# Side-chain replacements in a minibinder against a DUF3168 protein

The binder covers one face of a target helix that carries both nonpolar and acidic side chains, together with a neighbouring loop rich in proline and alanine. The target is a DUF3168 domain-containing protein from Mycolicibacterium fluoranthenivorans, and the binder is a 63-residue design with two helices. All structures and effects on binding described here are computed predictions, not measurements.

Target sequence: MIPDYVRGVKDALRAAPTPFDATLEVPATFDVVAGTPVVLVADDGGPAVLSGAWMAKATPYLTVLRLTSYATGRTVARQTVVDAVEFVVANKPGIARIESVSVPLITKDKETGAMLASITVPVIVRQTA

Starting binder: SNNSMTKEEYEEIIAYLRNAVRKYKDYIENGKDPELKEMAKHYLSRAQQRLQQYIEEMEEENQ

A model of the two together, with the target as the first chain:
């Protein structure tokens, strides 16, 4: 079974001294004038199980971590998601291996009015039996 | 050009980096986790360097 590693990533980001907040839930609102940046931690999915021995202690799963920052401006949004991804790369909370890191995609969220920056990170995660 | 930033954009990233510096310094002094303290020392150094770079860029462009 694929582990709930995204909760682990969110918890690690919140425990670290970061200049942003972290969440698993899409923000319903955002203060576009004075809001503290927030990183949404999600799983985009991907190939579920790498071929391997079912007799192994830890089954490797290939999936895609998505980090999306919400911020008042595009430069802060970009810096926020880059800072979040750098933390994940350095600490790999609940992640066995990182395959790559995308470039940031910057958009405006029509629902909240926030600037968004999004990075995808193909990862290998392991579930112990 | 794609490299131009407005004064407002500079002020926003500078405020972000000042907040980051404050949080890293606070954790270095008051944090409980030694590994996070070491990481905070590394991130503090980078944040201060980038903060100074953005301040200098903003002042040059506003002259």
């Amino acid at each position: 079974m694929i582990p709930d590693y995204v909760r682990g990533v969110k918890d690690a980001l919140r425990a670290a001294p970061t200049p942003f907040d972290a969440t698993l839930e899409v923000p319903a609102t955002f203060d576009v004038v004075a809001g503290t940046p927030v990183v949404l931690v999600a799983d985009d999915g991907g190939p579920a199980v790498l071929s391997g021995a079912w007799m192994a202690k830890a089954t490797p799963y290939l999936t895609v971590l998505r980090l999306t920052s919400y911020a008042t401006g595009r430069t802060v949004a970009r810096q926020t998601v880059v800072d979040a991804v750098e933390f994940v790369v350095a600490n790999k909370p609940g992640i066995a291996r990182i395959e790559s890191v995308s470039v940031p995609l910057i958009t405006k969220d029509k629902e909240t009015g926030a600037m968004l920056a999004s990075i995808t990170v193909p990862v290998i995660v392991r579930q112990t039996a | 050009s794609n490299n131009s930033m407005t004064k407002e954009e500079y002020e926003e990233i500078i405020a972000y980096l000042r907040n980051a510096v404050r949080k890293y310094k606070d954790y270095i002094e008051n944090g409980k986790d030694p590994e996070l303290k070491e990481m905070a020392k590394h991130y503090l150094s980078r944040a201060q360097q980038r903060l100074q770079q953005y301040i200098e860029e903003m002042e040059e462009e506003n002259q």

In the binder's first helix, Ile13 and Tyr16 lie against the target helix, while Ala20, Lys23, Tyr24 and Tyr27 follow the target loop from Pro17 to Pro19. In its second helix, Leu36, Met39 and Arg46 reach target Ala16, Phe87 and Glu86, respectively. Each mutant is compared with the template, the best design up to that point. Replacements always refer to the binder.

## I13R/K23E/Y27L/L36F

Binder Ile13 rests on target Thr75, Val76 and Gln79, and binder Lys23 hydrogen-bonds to the backbone of target Thr18. Binder Tyr27 and Leu36 meet target Pro17 and Ala16, respectively. Predicted affinity falls sharply, and the starting design remains the template. The mutant cannot be placed reliably. A charge at the closely packed position 13 and the loss of a hydrogen-bond donor at 23 are both plausible causes.

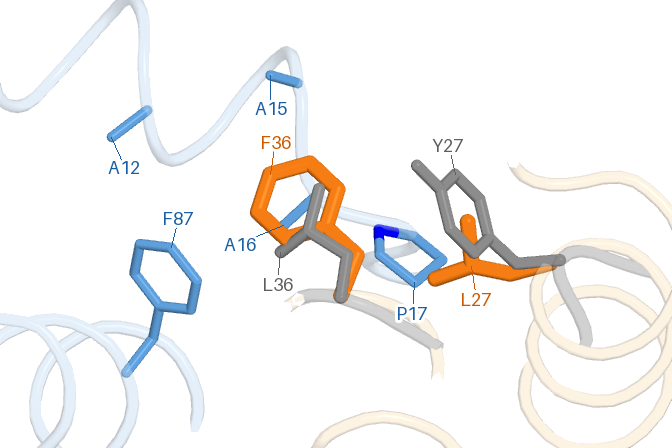
L36F and Y27L are overlaid on the template pose, with old side chains in gray, new ones in orange and target residues, including Ala16, Pro17 and Phe87, in blue. Only one of the repeated predictions is pictured each time, with dashes for its possible hydrogen bonds; the text counts only contacts that most of the models share.

## E12S/I13Y/M39F

Binder Glu12 grazes target Thr72, Gly73 and Val76, binder Ile13 lies on the target helix, and binder Met39 contacts target Phe87 and Asn91. The combination is predicted to be neutral and is not adopted. The new Ser12 hydrogen-bonds to target Thr72, while Tyr13 preserves the isoleucine's contacts and adds a hydrogen bond to target Gln79. Binder Phe39 meets target Pro17 and Phe87, and binder Arg46 gains a salt bridge to target Asp83. These polar contacts may only repay the cost of removing water from the groups involved.

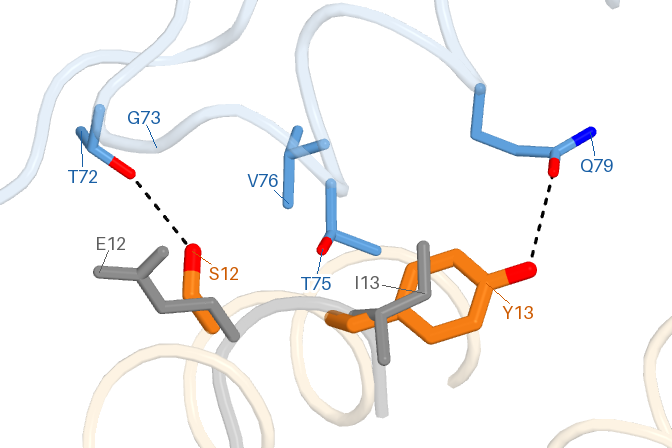
I13Y and E12S are shown with target Thr72, Thr75, Val76 and Gln79.

## N3H/K32E/R50Q

Binder loop residues Asn3 and Lys32 have no persistent target partner, and Arg50 only brushes target Gln79. Predicted affinity rises, and this mutant becomes the template. Contacts at all three positions are essentially unchanged and do not explain the gain.

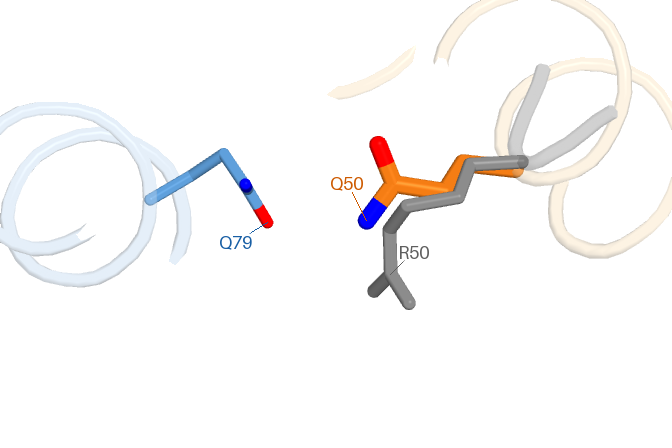
R50Q is shown beside target Gln79.

## E12Q/A20D/Y54R

Binder Ala20 sits against target Pro19, whereas binder Glu12 and Tyr54 make marginal contacts near target Thr72 and Thr75, respectively. The set is predicted to be strongly deleterious and is discarded. No dependable bound arrangement emerges. Asp20 is a likely contributor, since a proline ring offers nothing to compensate a carboxylate pressed against it.

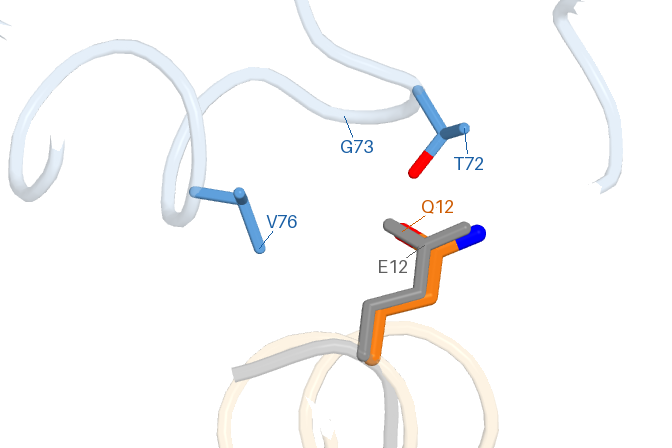
E12Q is overlaid on the template pose near target Thr72, Gly73 and Val76.

## E9A/E12A/A20L/Y27L

In the binder, Glu9 makes no lasting contact and Glu12 is peripheral, while Ala20 and Tyr27 cover target Pro19 and Pro17. Predicted affinity falls steeply, so the template stands. The mutant's position on the target is uncertain. Leucine may be too bulky for the space at position 20, and at 27 it lacks the flat ring that suits a proline.

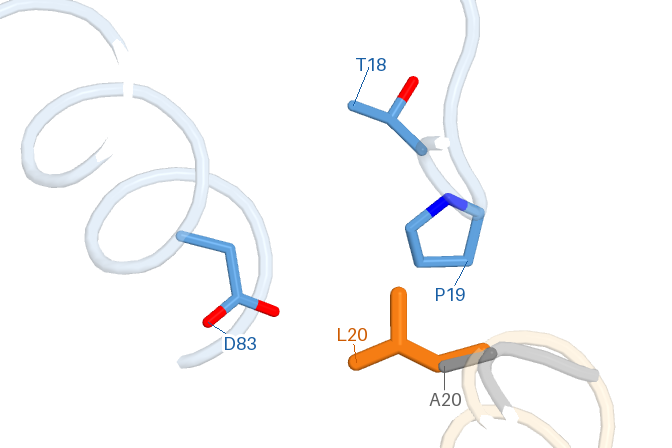
A20L is superimposed on the template pose beside target Thr18, Pro19 and Asp83.

## E9L/Y16E/Y24I

Binder Tyr16 nestles among target Pro19, Pro37, Val76, Gln79 and Thr80 and hydrogen-bonds to target Asp83. Binder Tyr24 lies on target Pro17, and binder Glu9 has no regular partner. A large fall in predicted affinity leaves the template unchanged. The complex is poorly defined, probably in part because Glu16 removes a well-enclosed ring and brings negative charge toward target Asp83.

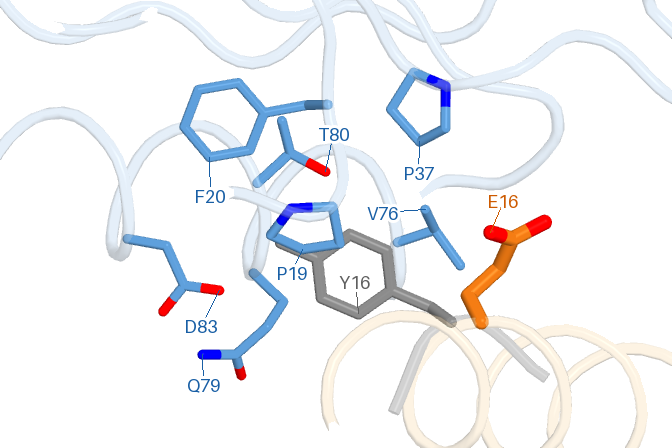
Y16E is overlaid on the template pose among target Pro19, Pro37, Val76, Thr80 and Asp83.

## E9D/Y16S/A40G

Binder Tyr16 bridges the target's loop and helix, Glu9 makes no stable contact, and Ala40 skims target Pro17. These replacements are predicted to be highly deleterious, and none is kept. No clear binding mode is found. Serine is presumably too short to fill the tyrosine's site or reach target Asp83, and glycine may also loosen the binder's second helix.

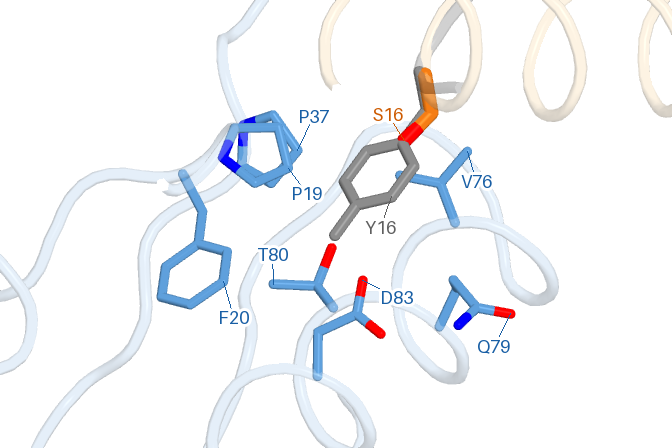
Y16S is placed on the template pose with target Pro19, Pro37, Val76, Thr80 and Asp83.

## S4D/N19D/K23R

In this template, binder Lys23 leans on target Pro19, which binder Asn19 touches lightly. Binder Ser4 has no consistent contact. Predicted affinity falls greatly, and the template is retained. Without a trustworthy model of the complex the cause is unclear, although Asp19 would put a charge beside the nonpolar proline.

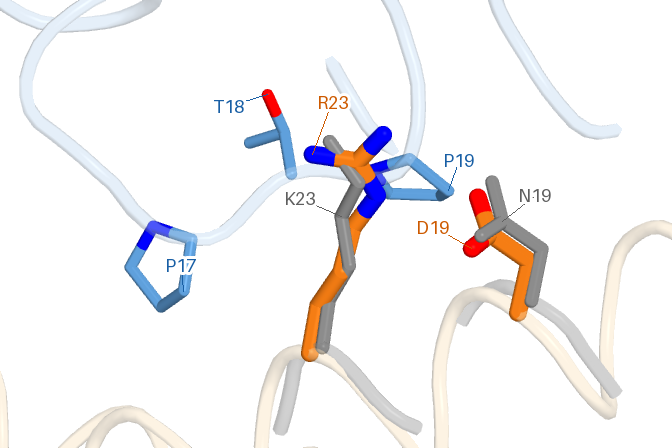
K23R and N19D are shown with target Pro17, Thr18 and Pro19.

## L17T/Y43S/Q50R/M58Y

Binder Leu17 and Met58 lack stable target contacts. Binder Tyr43 grazes target Glu86 and Phe87, and binder Gln50 grazes target Gln79. The combination is predicted to be beneficial, and all four replacements enter the template. The restored Arg50 lies against target Gln79 and forms a salt bridge with target Asp83, while binder Met39 exchanges its contact with target Asn91 for one with target Pro17. The other three new residues do not engage the target. The salt bridge may help, but arginine was removed in the earlier improved mutant, so its value probably depends on its surroundings.

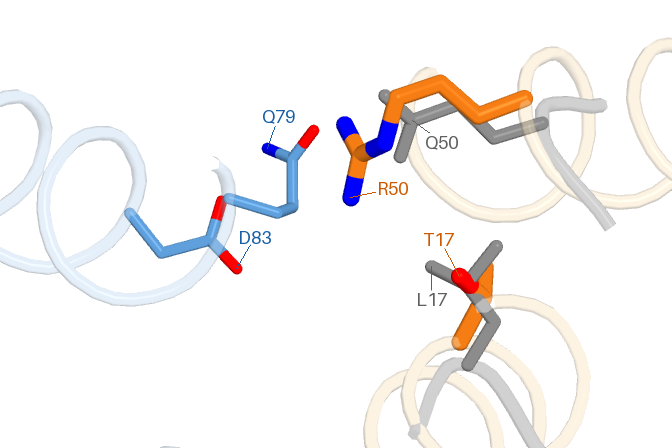
Q50R and L17T are shown with target Gln79 and Asp83.

## Y16H/Y27D/Y54F

Of these binder tyrosines, Tyr16 bonds to target Asp83, Tyr27 covers target Pro17, and Tyr54 just reaches target Gln79. Predicted affinity falls far below that of the template, which is kept. The mutant has no well-defined placement. The smaller histidine ring may fill the site at 16 poorly, and aspartate at 27 offers little nonpolar surface to the proline.

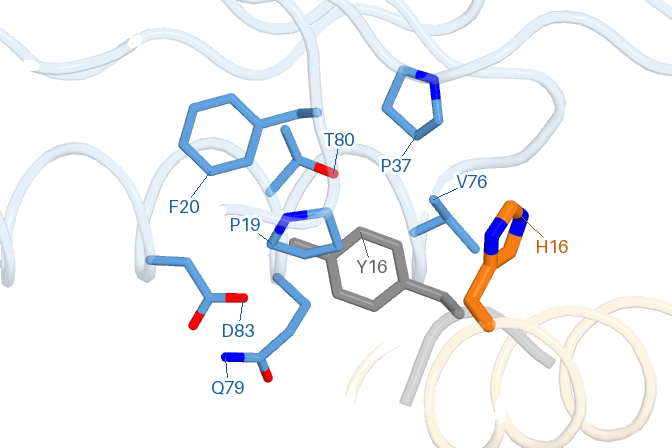
Y16H is overlaid on the template pose amid target Pro19, Pro37, Val76 and Asp83.

## M5S/E12Q/R50Q

Binder Met5 contacts target Thr75, binder Glu12 now hydrogen-bonds to target Thr72, and binder Arg50 engages target Gln79 and Asp83. The mutant is set aside because predicted affinity falls. Ser5 loses its contact, Gln12 touches target Thr72 without the hydrogen bond, and Gln50 cannot form the salt bridge. Binder Glu9 gains contacts with target Gly73 and Arg74, including a hydrogen bond to the latter's backbone, but these apparently do not offset the combined losses.

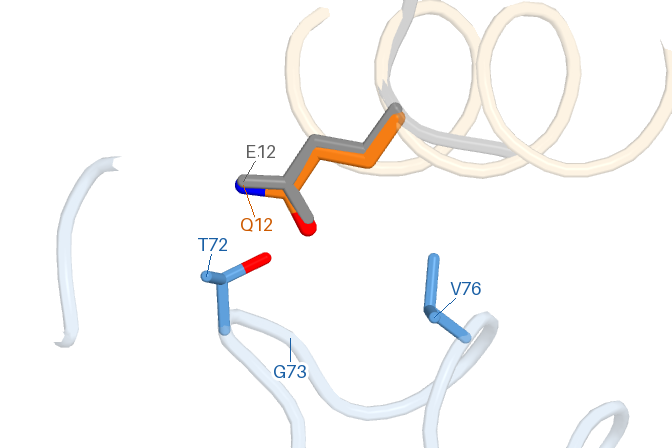
E12Q is shown next to target Thr72, Gly73 and Val76.

## E12L/I13L/A20F

Binder Glu12 bonds to target Thr72, binder Ile13 spans target Thr75, Val76 and Gln79, and binder Ala20 abuts target Pro19. Together the replacements are predicted to be strongly deleterious, and they are dropped. Leu12 loses the hydrogen bond, Leu13 no longer rests on target Val76, and Phe20 reaches target Asp83 as well as Pro19. Several contacts shift elsewhere, which suggests that the large ring disturbs the fit of the helices. It may also shield the aspartate from water.

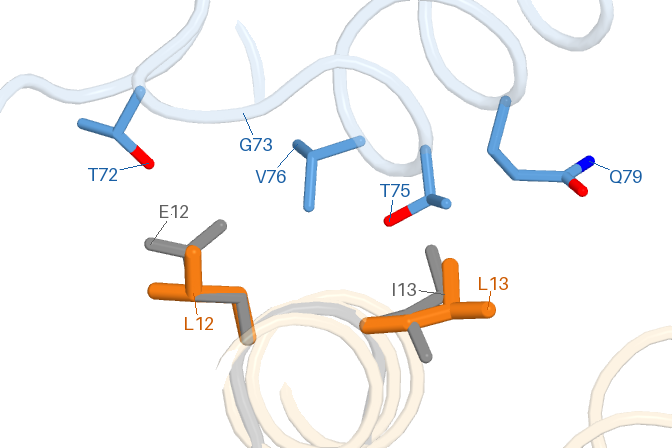
I13L and E12L are shown against target Thr72, Thr75, Val76 and Gln79.

## E12I/Y16W/A40L

Binder Tyr16 fills the space between target Pro19 and the target helix, binder Glu12 bonds to target Thr72, and binder Ala40 lies at the edge of target Pro17. Predicted affinity falls sharply, and the template is unchanged. No reliable complex is obtained. Tryptophan is aromatic but wider than tyrosine, with a differently placed donor, so it may fit poorly. Leu40 could add crowding.

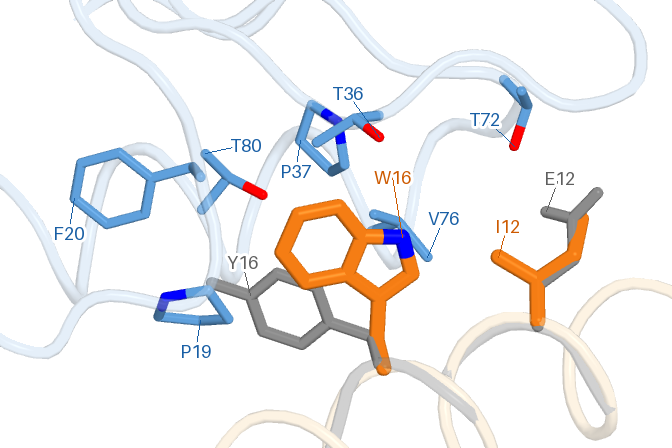
Y16W and E12I are superimposed on the template pose with target Pro19, Pro37, Thr72, Val76 and Thr80.

## Y16I/N19T/A20L/A40Q

Binder Tyr16, Ala20 and, more loosely, Asn19 surround target Pro19, while binder Ala40 brushes target Pro17. This set is predicted to be severely deleterious and is not carried forward. The bound orientation is unresolved. Isoleucine lacks the tyrosine's reach and hydroxyl, and leucine enlarges position 20, so the helix may acquire a gap on one turn and a bulge on the next.

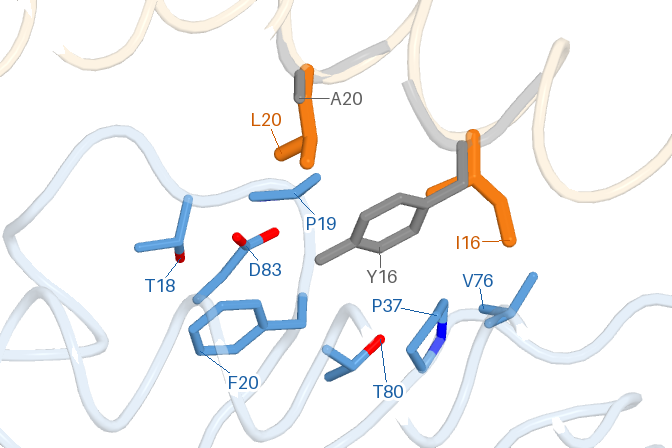
Y16I and A20L are overlaid on the template pose near target Pro19, Pro37, Val76 and Asp83.

## E12D/I13A/K23G

Binder Glu12 and Ile13 meet the target from Thr72 to Gln79. Binder Lys23 both lies on target Pro19 and bonds to the backbone of target Thr18. The template stays, as predicted affinity falls by a wide margin. All three shorter residues make only glancing contacts, and both hydrogen bonds disappear. Lost reach is the likely explanation, perhaps compounded by glycine's low helix propensity.

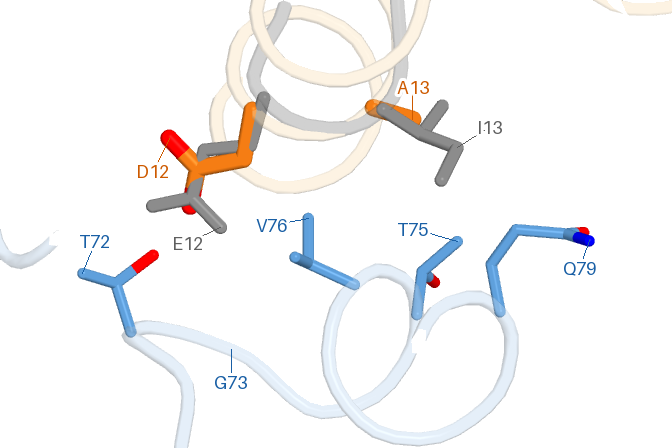
I13A and E12D are shown with target Thr72, Thr75, Val76 and Gln79.

## E12P/Y24M/Y27M

Binder Tyr24 and Tyr27 both rest on target Pro17, and binder Glu12 bonds to target Thr72. The replacements are predicted to be highly deleterious and are rejected. Both methionines still contact the target proline, binder Leu36 slides from target Ala16 to Ala15, and binder Pro12 loses the hydrogen bond. Flexible chains may cover a proline less well than aromatic rings do, and Pro12 may distort the first helix.

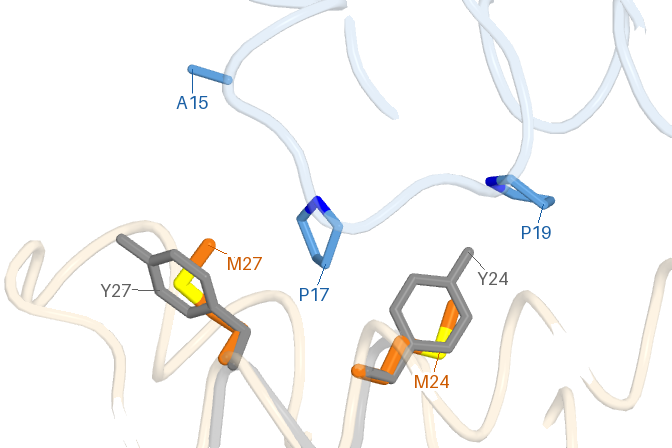
Y27M and Y24M are shown beside target Ala15, Pro17 and Pro19.

## N19D/L36F/R50K

Binder Asn19 skims target Pro19, binder Leu36 contacts target Ala16, and binder Arg50 pairs with target Asp83. Predicted affinity falls steeply, leaving the template in place. Lys50 keeps the charge but not the salt bridge, and Phe36 spreads over target Ala15, Ala16 and Phe87. Binder Asp19 stays peripheral, while binder Lys23 comes away from target Pro19. The aspartate may draw that lysine aside from one helical turn away, although the three effects cannot be separated.

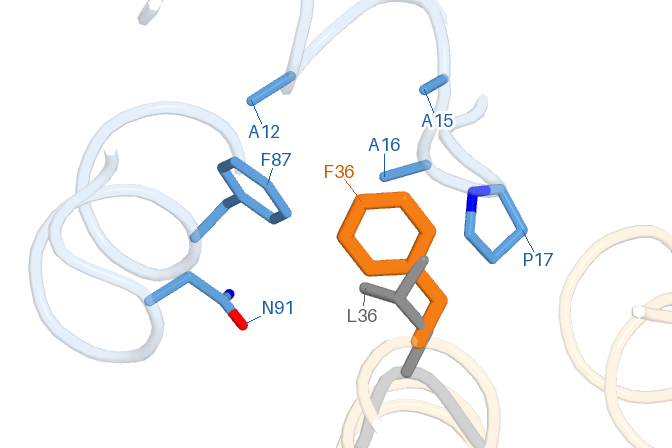
L36F is shown among target Ala15, Ala16, Pro17, Phe87 and Asn91.

## Y27L/R46K/R50Q

Binder Arg46 and Arg50 form salt bridges with target Glu86 and Asp83, respectively, and binder Tyr27 covers target Pro17. The combination is predicted to be strongly deleterious and is not retained. The mutant cannot be positioned with confidence. Weakening the pairing with both acids while removing a ring from the proline may loosen both binder helices at once.

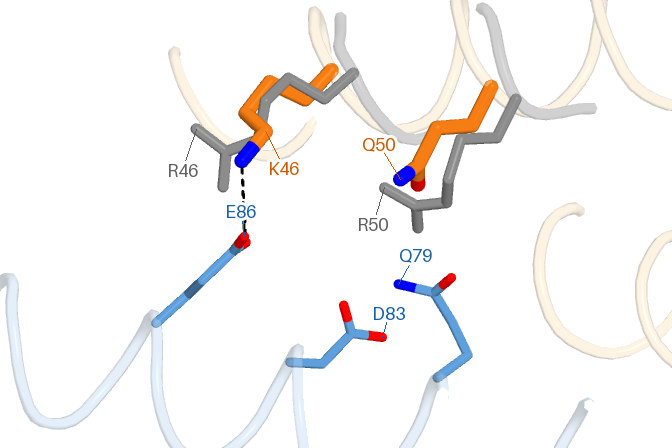
R50Q and R46K are overlaid on the template pose with target Gln79, Asp83 and Glu86.

## E12Q/M39Q/E61L

Binder Glu12 bonds to target Thr72, binder Met39 contacts target Pro17 and Phe87, and binder Glu61 has no lasting partner. Predicted affinity rises, and the mutant becomes the template. Gln39 stays against target Phe87 and gains a hydrogen bond to target Asn91. Binder Gln12 gives up its bond, and Leu61 does not engage the target. Glutamine plausibly suits position 39 because its methylenes can lie on the aromatic ring while its amide meets the asparagine, but no mutant isolates this effect.

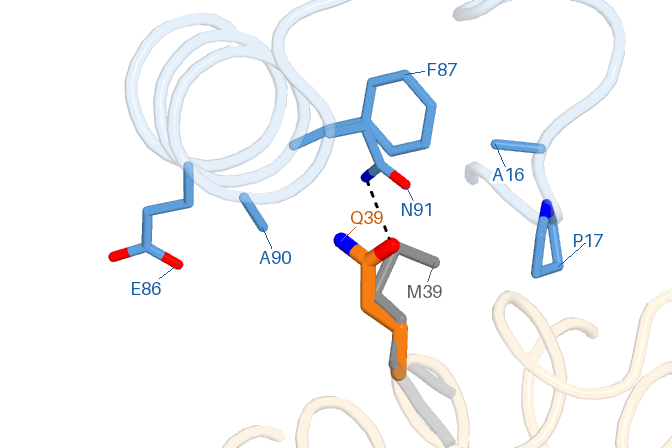
M39Q is shown with target Pro17, Phe87, Ala90 and Asn91.

## The design carrying N3H/E12Q/L17T/K32E/M39Q/Y43S/M58Y/E61L

This last template is the best design overall. Its predicted affinity is far above that of the starting binder, and its interface is modelled with confidence. Position 50 has returned to the original arginine.

Final binder: SNHSMTKEEYEQIIAYTRNAVRKYKDYIENGEDPELKEQAKHSLSRAQQRLQQYIEEYEELNQ

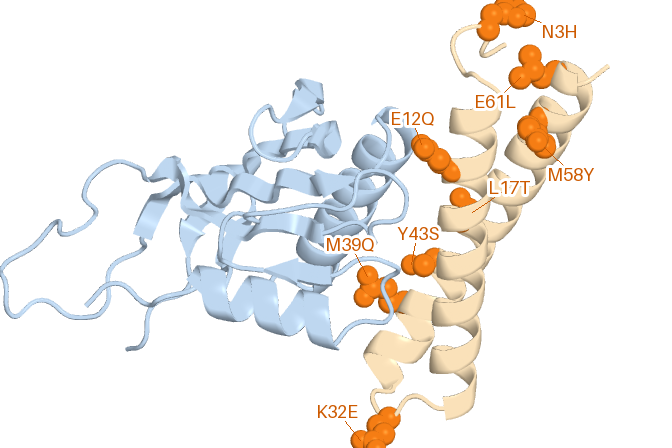
The whole final complex is shown with the target in pale blue, the binder in pale orange and side chains that differ from the start as orange spheres.

Every mutant combines several replacements, so preferences at single positions are inferences. Several retained replacements make no regular target contact, and their contribution is unexplained.

On the binder's first helix, the predictions favor tyrosine at 16, where it fills the space between target loop and helix and bonds to target Asp83. Every mutant with Glu, Ser, His, Trp or Ile there loses a defined binding mode. Position 20 favors alanine against target Pro19, with Asp, Leu and Phe all accompanying large predicted losses. Position 13 favors a side chain that spans target Thr75, Val76 and Gln79, as isoleucine does and tyrosine also can. Binder Tyr24 and Tyr27 are favored over target Pro17, as is binder Lys23 along target Thr18 and Pro19. Binder Met5, retained in every template, covers target Thr75.

On the second helix, the predictions favor leucine at 36 and glutamine at 39 near target Phe87, with arginines at 46 and 50 facing target Glu86 and Gln79. Neither the salt bridge from binder position 50 nor the hydrogen bond from position 12 persists in the best design, so both appear dispensable. The predictions thus favor preserving the close fit around the target prolines, and avoiding bulk at 20, truncation at 13 or 16, acidic side chains facing the proline loop, and glycine or proline within the binder's helices.